Client: The target is a bacterial Nudix hydrolase domain-containing protein: MEIMNTTILIIGVVKKDNQVLLRKKLPGAGPYKELWYLFGGKIELEKEAPEEIIQKTIKEQAGIDVKMTQRFGWDTEIKPNEQGVETFYLYLDTLCEYISGELKPGPGIFYLEWADIEKLREYKLNPPSKKLFRRIGYLKD

The starting design is a helical minibinder of 93 residues: SKIEKKIEAGEKVIDKATDKAAKKYGLSKKQKKHVQRILKVLLRFGDGDVPEDDLEELAEKLAEFFGLKDPKNKGNQLADLKKIDKFVKKMFK

Where do they meet?

Consultant: On a sheet carrying the target's Ile8, Arg71, Gly73, Trp74, Phe88 and Leu92, bordered by its N-terminal segment and the stretch from Ile43 to Pro50. All structures and binding changes here come from computer prediction, with no laboratory measurement. Substituted residues are always the binder's, and the partners they touch are the target's.

Client: The first candidate has Asp47 to Val, Gln77 to Leu and Val88 to Ala. Asp47 forms a salt bridge with Arg71, Gln77 grazes Met4, and Val88 rests on Trp74.

Consultant: By the model, it is much less likely to bind. The binder shifts, Val47 meets Gly73, and the other two lose touch. Giving up a charge pair and a hydrophobic contact probably hurts.

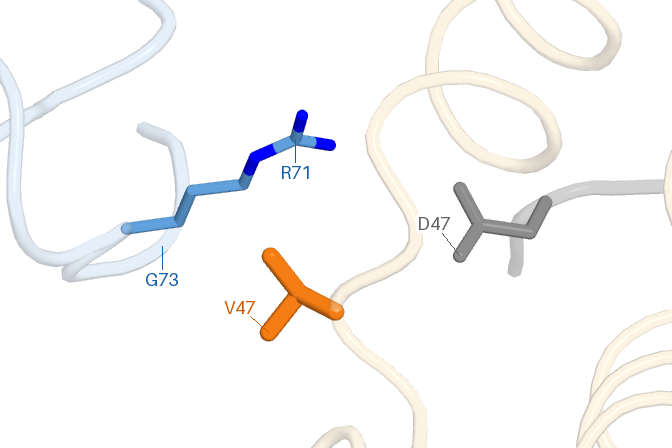
Asp47 to Val near the target's Arg71 and Gly73, with the old side chain gray, the new one orange and target residues blue. Only one of the repeated predictions is pictured each time, with dashes for its possible hydrogen bonds; some don't hold up in repeat predictions, and the text doesn't count them.

Client: What about Ser28 to Val, Lys40 to Gly and Phe45 to Arg? Ser28 has no steady partner, Lys40 touches the target's Glu46, and Phe45 sits among Ile10, Pro50, Arg71, Leu92 and Thr94.

Consultant: Predicted binding becomes far less likely, and no reliable placement emerges. Arginine would bring positive charge into a largely hydrophobic pocket beside Arg71, while glycine may weaken the helix.

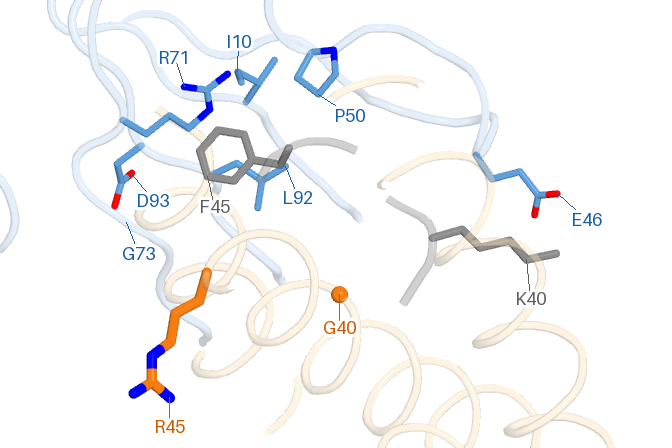
Phe45 to Arg and Lys40 to Gly, with target residues including Glu46, Arg71 and Leu92.

Client: And Phe45 to Asn, Gln77 to Val and Asp85 to Glu? Phe45 occupies that pocket, Gln77 brushes Met4, and Asp85 lies near the like-charged Asp75.

Consultant: The model makes this much less likely to bind. Asn45 keeps a backbone hydrogen bond to Arg71 but packs only against Leu92. Glu85 reaches Trp74 and Thr76, yet remains near Asp75. The underfilled pocket is a plausible cause.

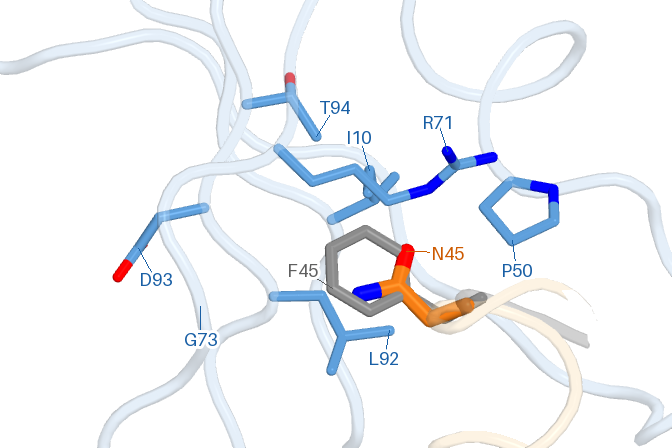
Phe45 to Asn, with target residues including Ile10, Pro50 and Leu92.

Client: Next come Phe45 to Tyr in the pocket, Gly46 to Glu at a position without steady contact, and Phe92 to Tyr, where the ring touches Gly73 and Trp74.

Consultant: This one is more likely to bind, by the model, and becomes the running best. Tyr45 retains aromatic packing and hydrogen-bonds to the backbones of Gly73 and Asp93. The binder's Glu46 pairs with Arg71, while Tyr92 keeps only Gly73. The added polar contacts may explain the gain, though no substitution is isolated.

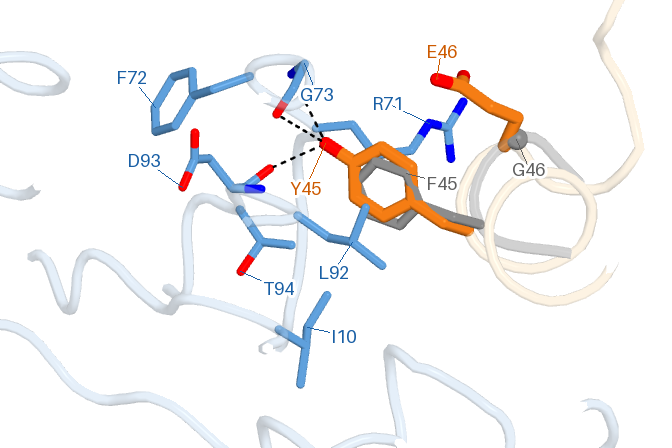
Phe45 to Tyr and Gly46 to Glu, with target residues including Arg71, Gly73 and Asp93.

Client: From there, Arg44 to Tyr and Tyr45 to Asn? Arg44 touches Lys47, Pro50 and the backbone of the target's Glu46; Tyr45 anchors the pocket.

Consultant: Binding is far less likely in the prediction, with no trustworthy pose. A ring next door apparently cannot replace the one in the pocket.

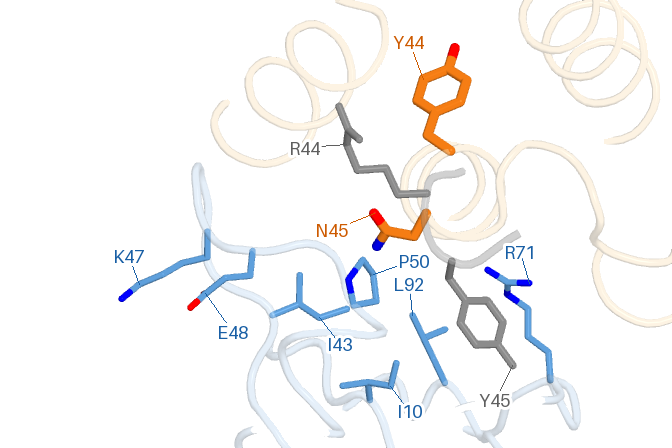
Tyr45 to Asn and Arg44 to Tyr, with target residues including Lys47, Pro50 and Leu92.

Client: Consider Tyr45 to His, Glu46 to Asp and Ile84 to Leu. The originals contact the pocket, Arg71 and Trp74, respectively.

Consultant: That is much less likely to bind, the model says. In a shifted pose, His45 bonds to Gly73 but misses Ile10, Leu92 and Asp93. Asp46 loses the salt bridge, and Leu84 meets Ile8 and Leu45. The smaller ring and shorter acid may both lack reach.

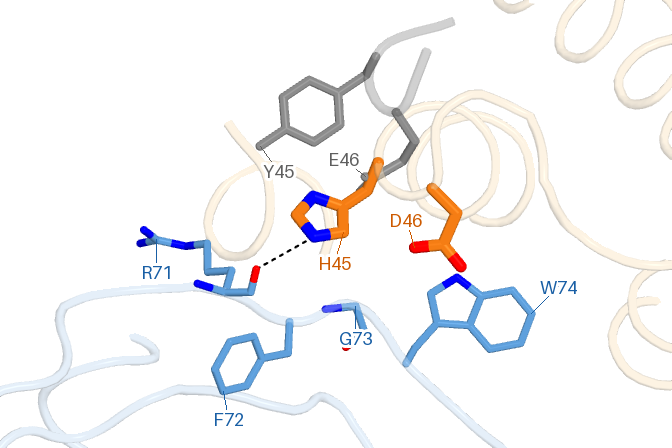
Tyr45 to His and Glu46 to Asp beside the target's Arg71 through Trp74.

Client: How about Arg44 to Gln and Lys69 to Asp? Arg44 reaches the target's Glu46, Lys47 and Pro50, while Lys69 skims Met1.

Consultant: The model finds it more likely to bind, so both substitutions join the running best. Gln44 keeps only Pro50, and Asp69 touches Ile3. The binder resettles, with its Ser28 hydrogen-bonding to Glu2 and its Gln31 to the Ile3 backbone. This grip on the N-terminal segment may help, as may removing positive charge near Lys47.

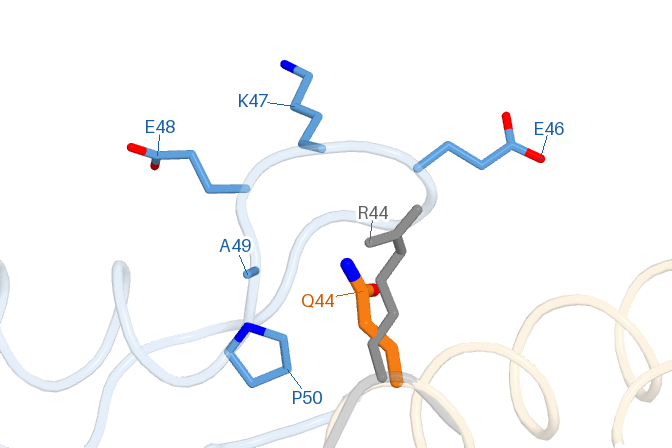
Arg44 to Gln beside the target's Glu46 through Pro50.

Client: Then His34 to Met and Val41 to Ile? His34 hydrogen-bonds to Thr6 and the Met4 backbone; Val41 contacts Ile8 and Ile43.

Consultant: It comes out less likely to bind in the model. Ile41 keeps the same partners, while Met34 lies against Ile3 and Thr6 without those hydrogen bonds, which plausibly accounts for the decline.

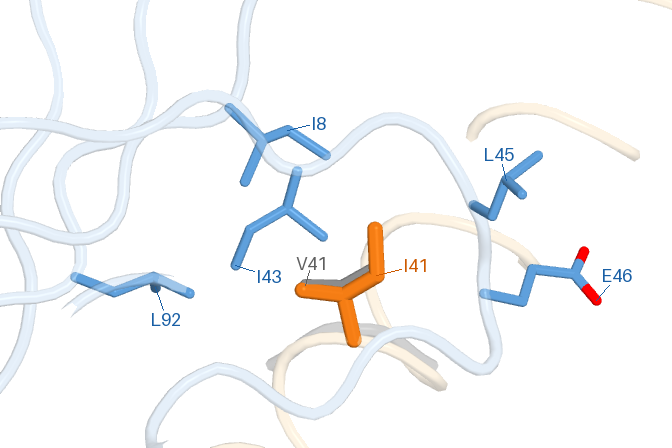
Val41 to Ile, with target residues including Ile8 and Ile43.

Client: What of Leu42 to Ile, Gln44 to Arg and Asp85 to Asn? Leu42 touches Trp74, Gln44 touches Pro50, and Asp85 now has no regular partner.

Consultant: It is about as likely to bind, by the model, and the running best stays. Ile42 adds Leu90, Arg44 recovers its earlier contacts, and Asn85 hydrogen-bonds to Thr76. These gains may offset the lost bonds to Glu2 and Ile3.

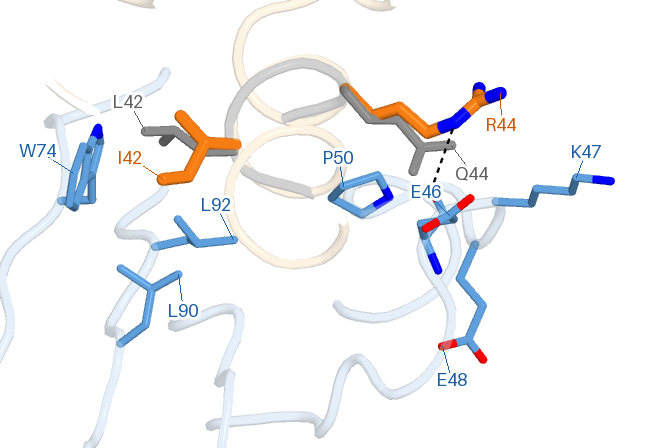
Gln44 to Arg and Leu42 to Ile, with target residues including Lys47, Trp74 and Leu90.

Client: Suppose Leu42 to Ile comes with Asp47 to Glu and Glu56 to Lys. Leu42 meets Trp74, Asp47 pairs with Arg71, and Glu56 makes no steady contact.

Consultant: Predicted binding is much less likely. Ile42 again adds Leu90, and Lys56 finds no partner. Glu47 keeps the salt bridge but approaches the negative Glu51. Repulsion may contribute, along with lost bonds to the Ile3 and Met4 backbones.

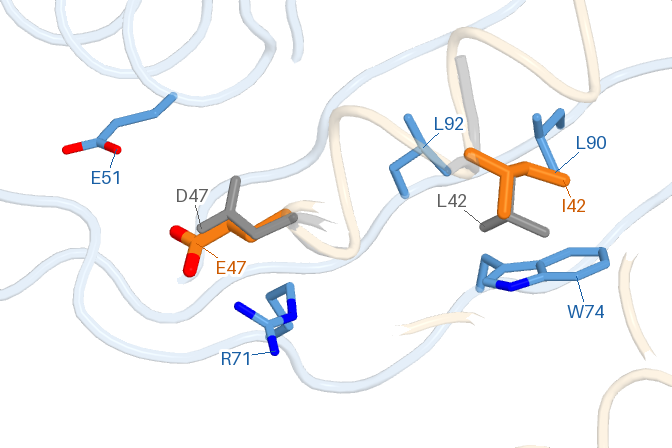
Leu42 to Ile and Asp47 to Glu, with target residues including Glu51, Arg71 and Trp74.

Client: And Tyr45 to Met, Asp54 to Val and Leu58 to Phe? Tyr45 holds the pocket, Asp54 hydrogen-bonds to Trp74, and Leu58 contacts Trp74, Phe88 and Leu90.

Consultant: The model rates it far less likely to bind and cannot place it confidently. Methionine and valine cannot supply the old side-chain hydrogen bonds, and phenylalanine may crowd the sheet.

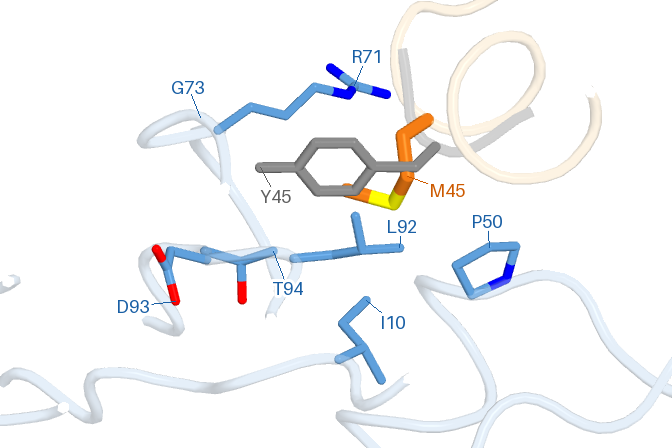
Tyr45 to Met, with target residues including Gly73, Leu92 and Asp93.

Client: Take Gln44 to Arg with Leu78 to Ile. Gln44 rests on Pro50, and Leu78 has no lasting target contact.

Consultant: Less likely to bind, by the model. Ile78 stays out of contact. Arg44 regains its old partners, but bonds to the Ile3 and Met4 backbones disappear as the pose moves. Arginine also appears in the unchanged candidate, so its effect seems to depend on context.

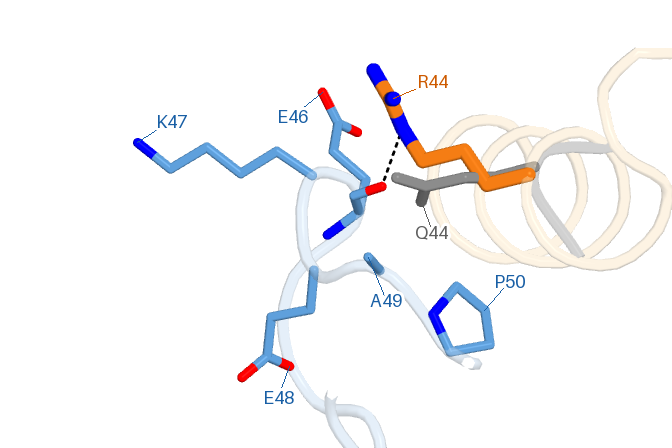
Gln44 to Arg alongside the target's Glu46 through Pro50.

Client: What if His34 to Met accompanies Asp47 to Glu? The originals bond to Met4 and Thr6, and to Arg71, respectively.

Consultant: The prediction is that binding is less likely. Met34 again packs without hydrogen bonding, and Glu47 again nears Glu51 while holding Arg71. Both liabilities look familiar, but their shares cannot be separated.

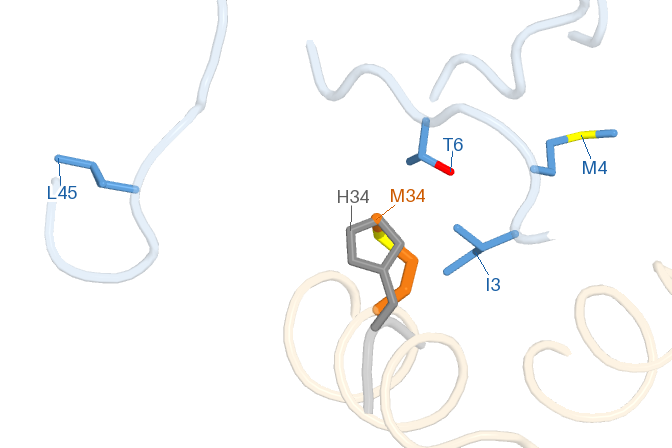
His34 to Met with the target's Ile3, Met4, Thr6 and Leu45.

Client: Now Gln44 to His, Leu58 to Ala and Phe65 to Tyr. Gln44 touches Pro50; Leu58 covers Trp74, Phe88 and Leu90; Phe65 spans Ile3, Ile78 and Glu86 through Phe88.

Consultant: This is much less likely to bind, according to the model. His44 and Ala58 lose their contacts, and Tyr65 retains only Ile78. Reduced hydrophobic coverage is the likely reason.

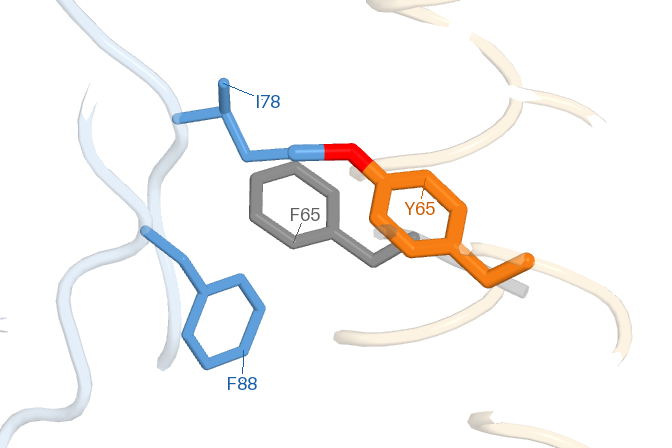
Phe65 to Tyr near the target's Ile78 and Phe88.

Client: And Glu46 to Arg with Leu62 to Phe? The binder's Glu46 now only grazes Arg71, and Leu62 contacts Phe88.

Consultant: Here the model has binding less likely. Phe62 keeps Phe88, but Arg46 puts positive charge beside Arg71, and the pose shifts, perhaps through repulsion.

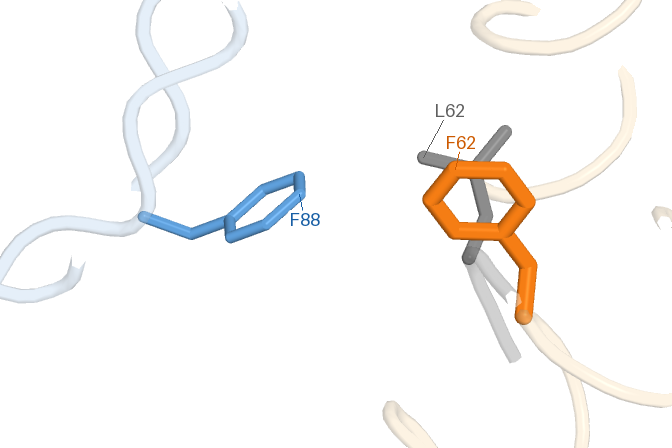
Leu62 to Phe beside the target's Phe88.

Client: What about Arg37 to Ile and Tyr45 to Leu? Arg37 touches the target's Leu45 and forms a salt bridge with its Glu46; Tyr45 fills the pocket.

Consultant: It is far less likely to bind in the prediction, and its placement is uncertain. Hydrophobic bulk alone probably cannot replace the charge pair and tyrosine's hydrogen bonds.

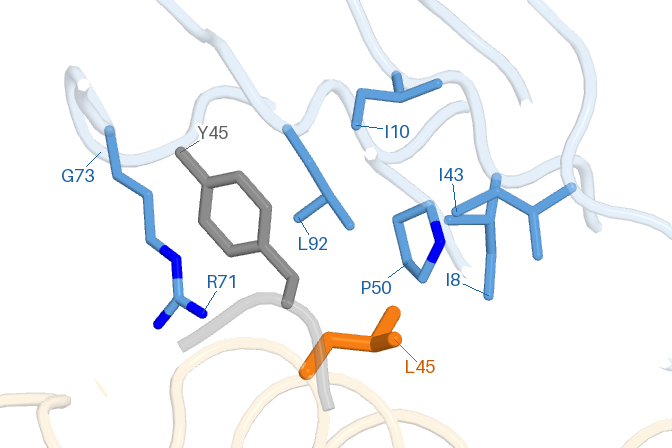
Tyr45 to Leu, with target residues including Ile10, Gly73 and Leu92.

Client: Then Leu42 to Ala, Glu57 to Asp and Phe66 to Tyr? Leu42 and Glu57 both touch Trp74, and Phe66 touches Ile3, Met4 and Thr6.

Consultant: By the model, binding becomes much less likely. Ala42 still meets Trp74, but Asp57 does not. Tyr66 hydrogen-bonds to Thr6 and loses Ile3. Thinner packing around Trp74 may outweigh the new bond.

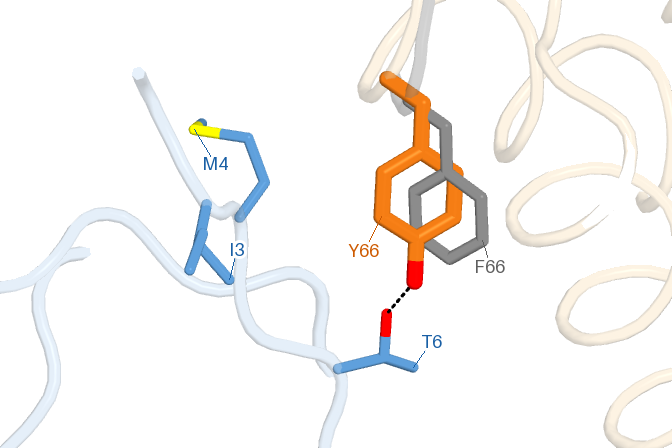
Phe66 to Tyr with the target's Ile3, Met4 and Thr6.

Client: And Lys30 to Phe, Leu62 to Phe and Phe65 to Thr? Lys30 touches Met4, Leu62 touches Phe88, and Phe65 stretches from Ile3 to Phe88.

Consultant: The model judges it far less likely to bind. Phe30 only brushes Ile3, Phe62 adds Trp74, and Thr65 loses all steady contact. Removing that well-packed ring is the likeliest cost.

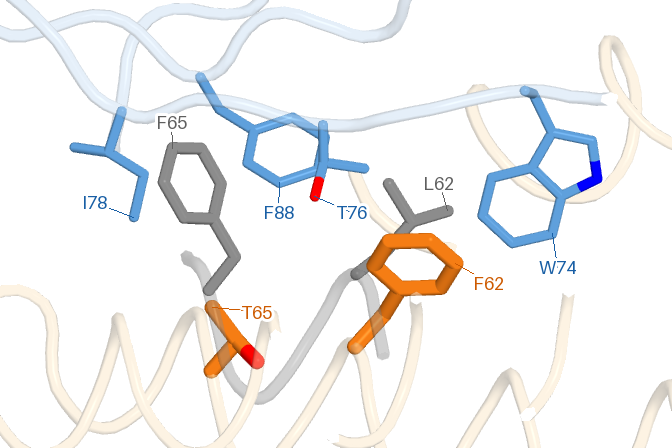
Phe65 to Thr and Leu62 to Phe with the target's Trp74, Thr76, Ile78 and Phe88.

Client: Which design is best overall?

Consultant: The one carrying Arg44 to Gln, Phe45 to Tyr, Gly46 to Glu, Lys69 to Asp and Phe92 to Tyr. It has a confidently predicted interface and is more likely to bind than the start, by the model: SKIEKKIEAGEKVIDKATDKAAKKYGLSKKQKKHVQRILKVLLQYEDGDVPEDDLEELAEKLAEFFGLDDPKNKGNQLADLKKIDKFVKKMYK

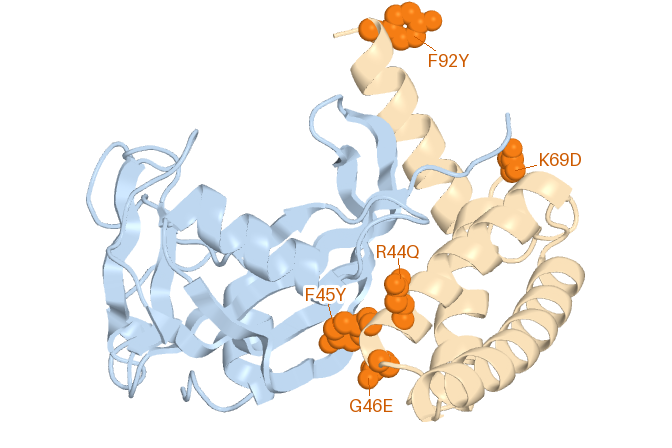
The final complex, with the target pale blue, the binder pale orange and side chains that differ from the start as orange spheres.

Client: So what does this target want?

Consultant: The predictions favor a large aromatic at binder position 45, especially tyrosine, which packs against Leu92 and bonds to the Gly73 and Asp93 backbones. They favor hydrophobic cover from the binder's Val41 over Ile8, and its Leu42, Leu58, Leu62 and Phe65 over Trp74 and Phe88. Around that core, the binder's Asp47 pairs with Arg71, its Arg37 pairs with the target's Glu46, and its Ser28, Gln31 and His34 hydrogen-bond to the N-terminal segment.

They argue against smaller or nonaromatic residues at 45, shrinking the hydrophobic side chains, losing His34's hydrogen bonds, positive charge beside Arg71, and a longer acid at 47 near Glu51. Every candidate combines substitutions, so these preferences remain inferences.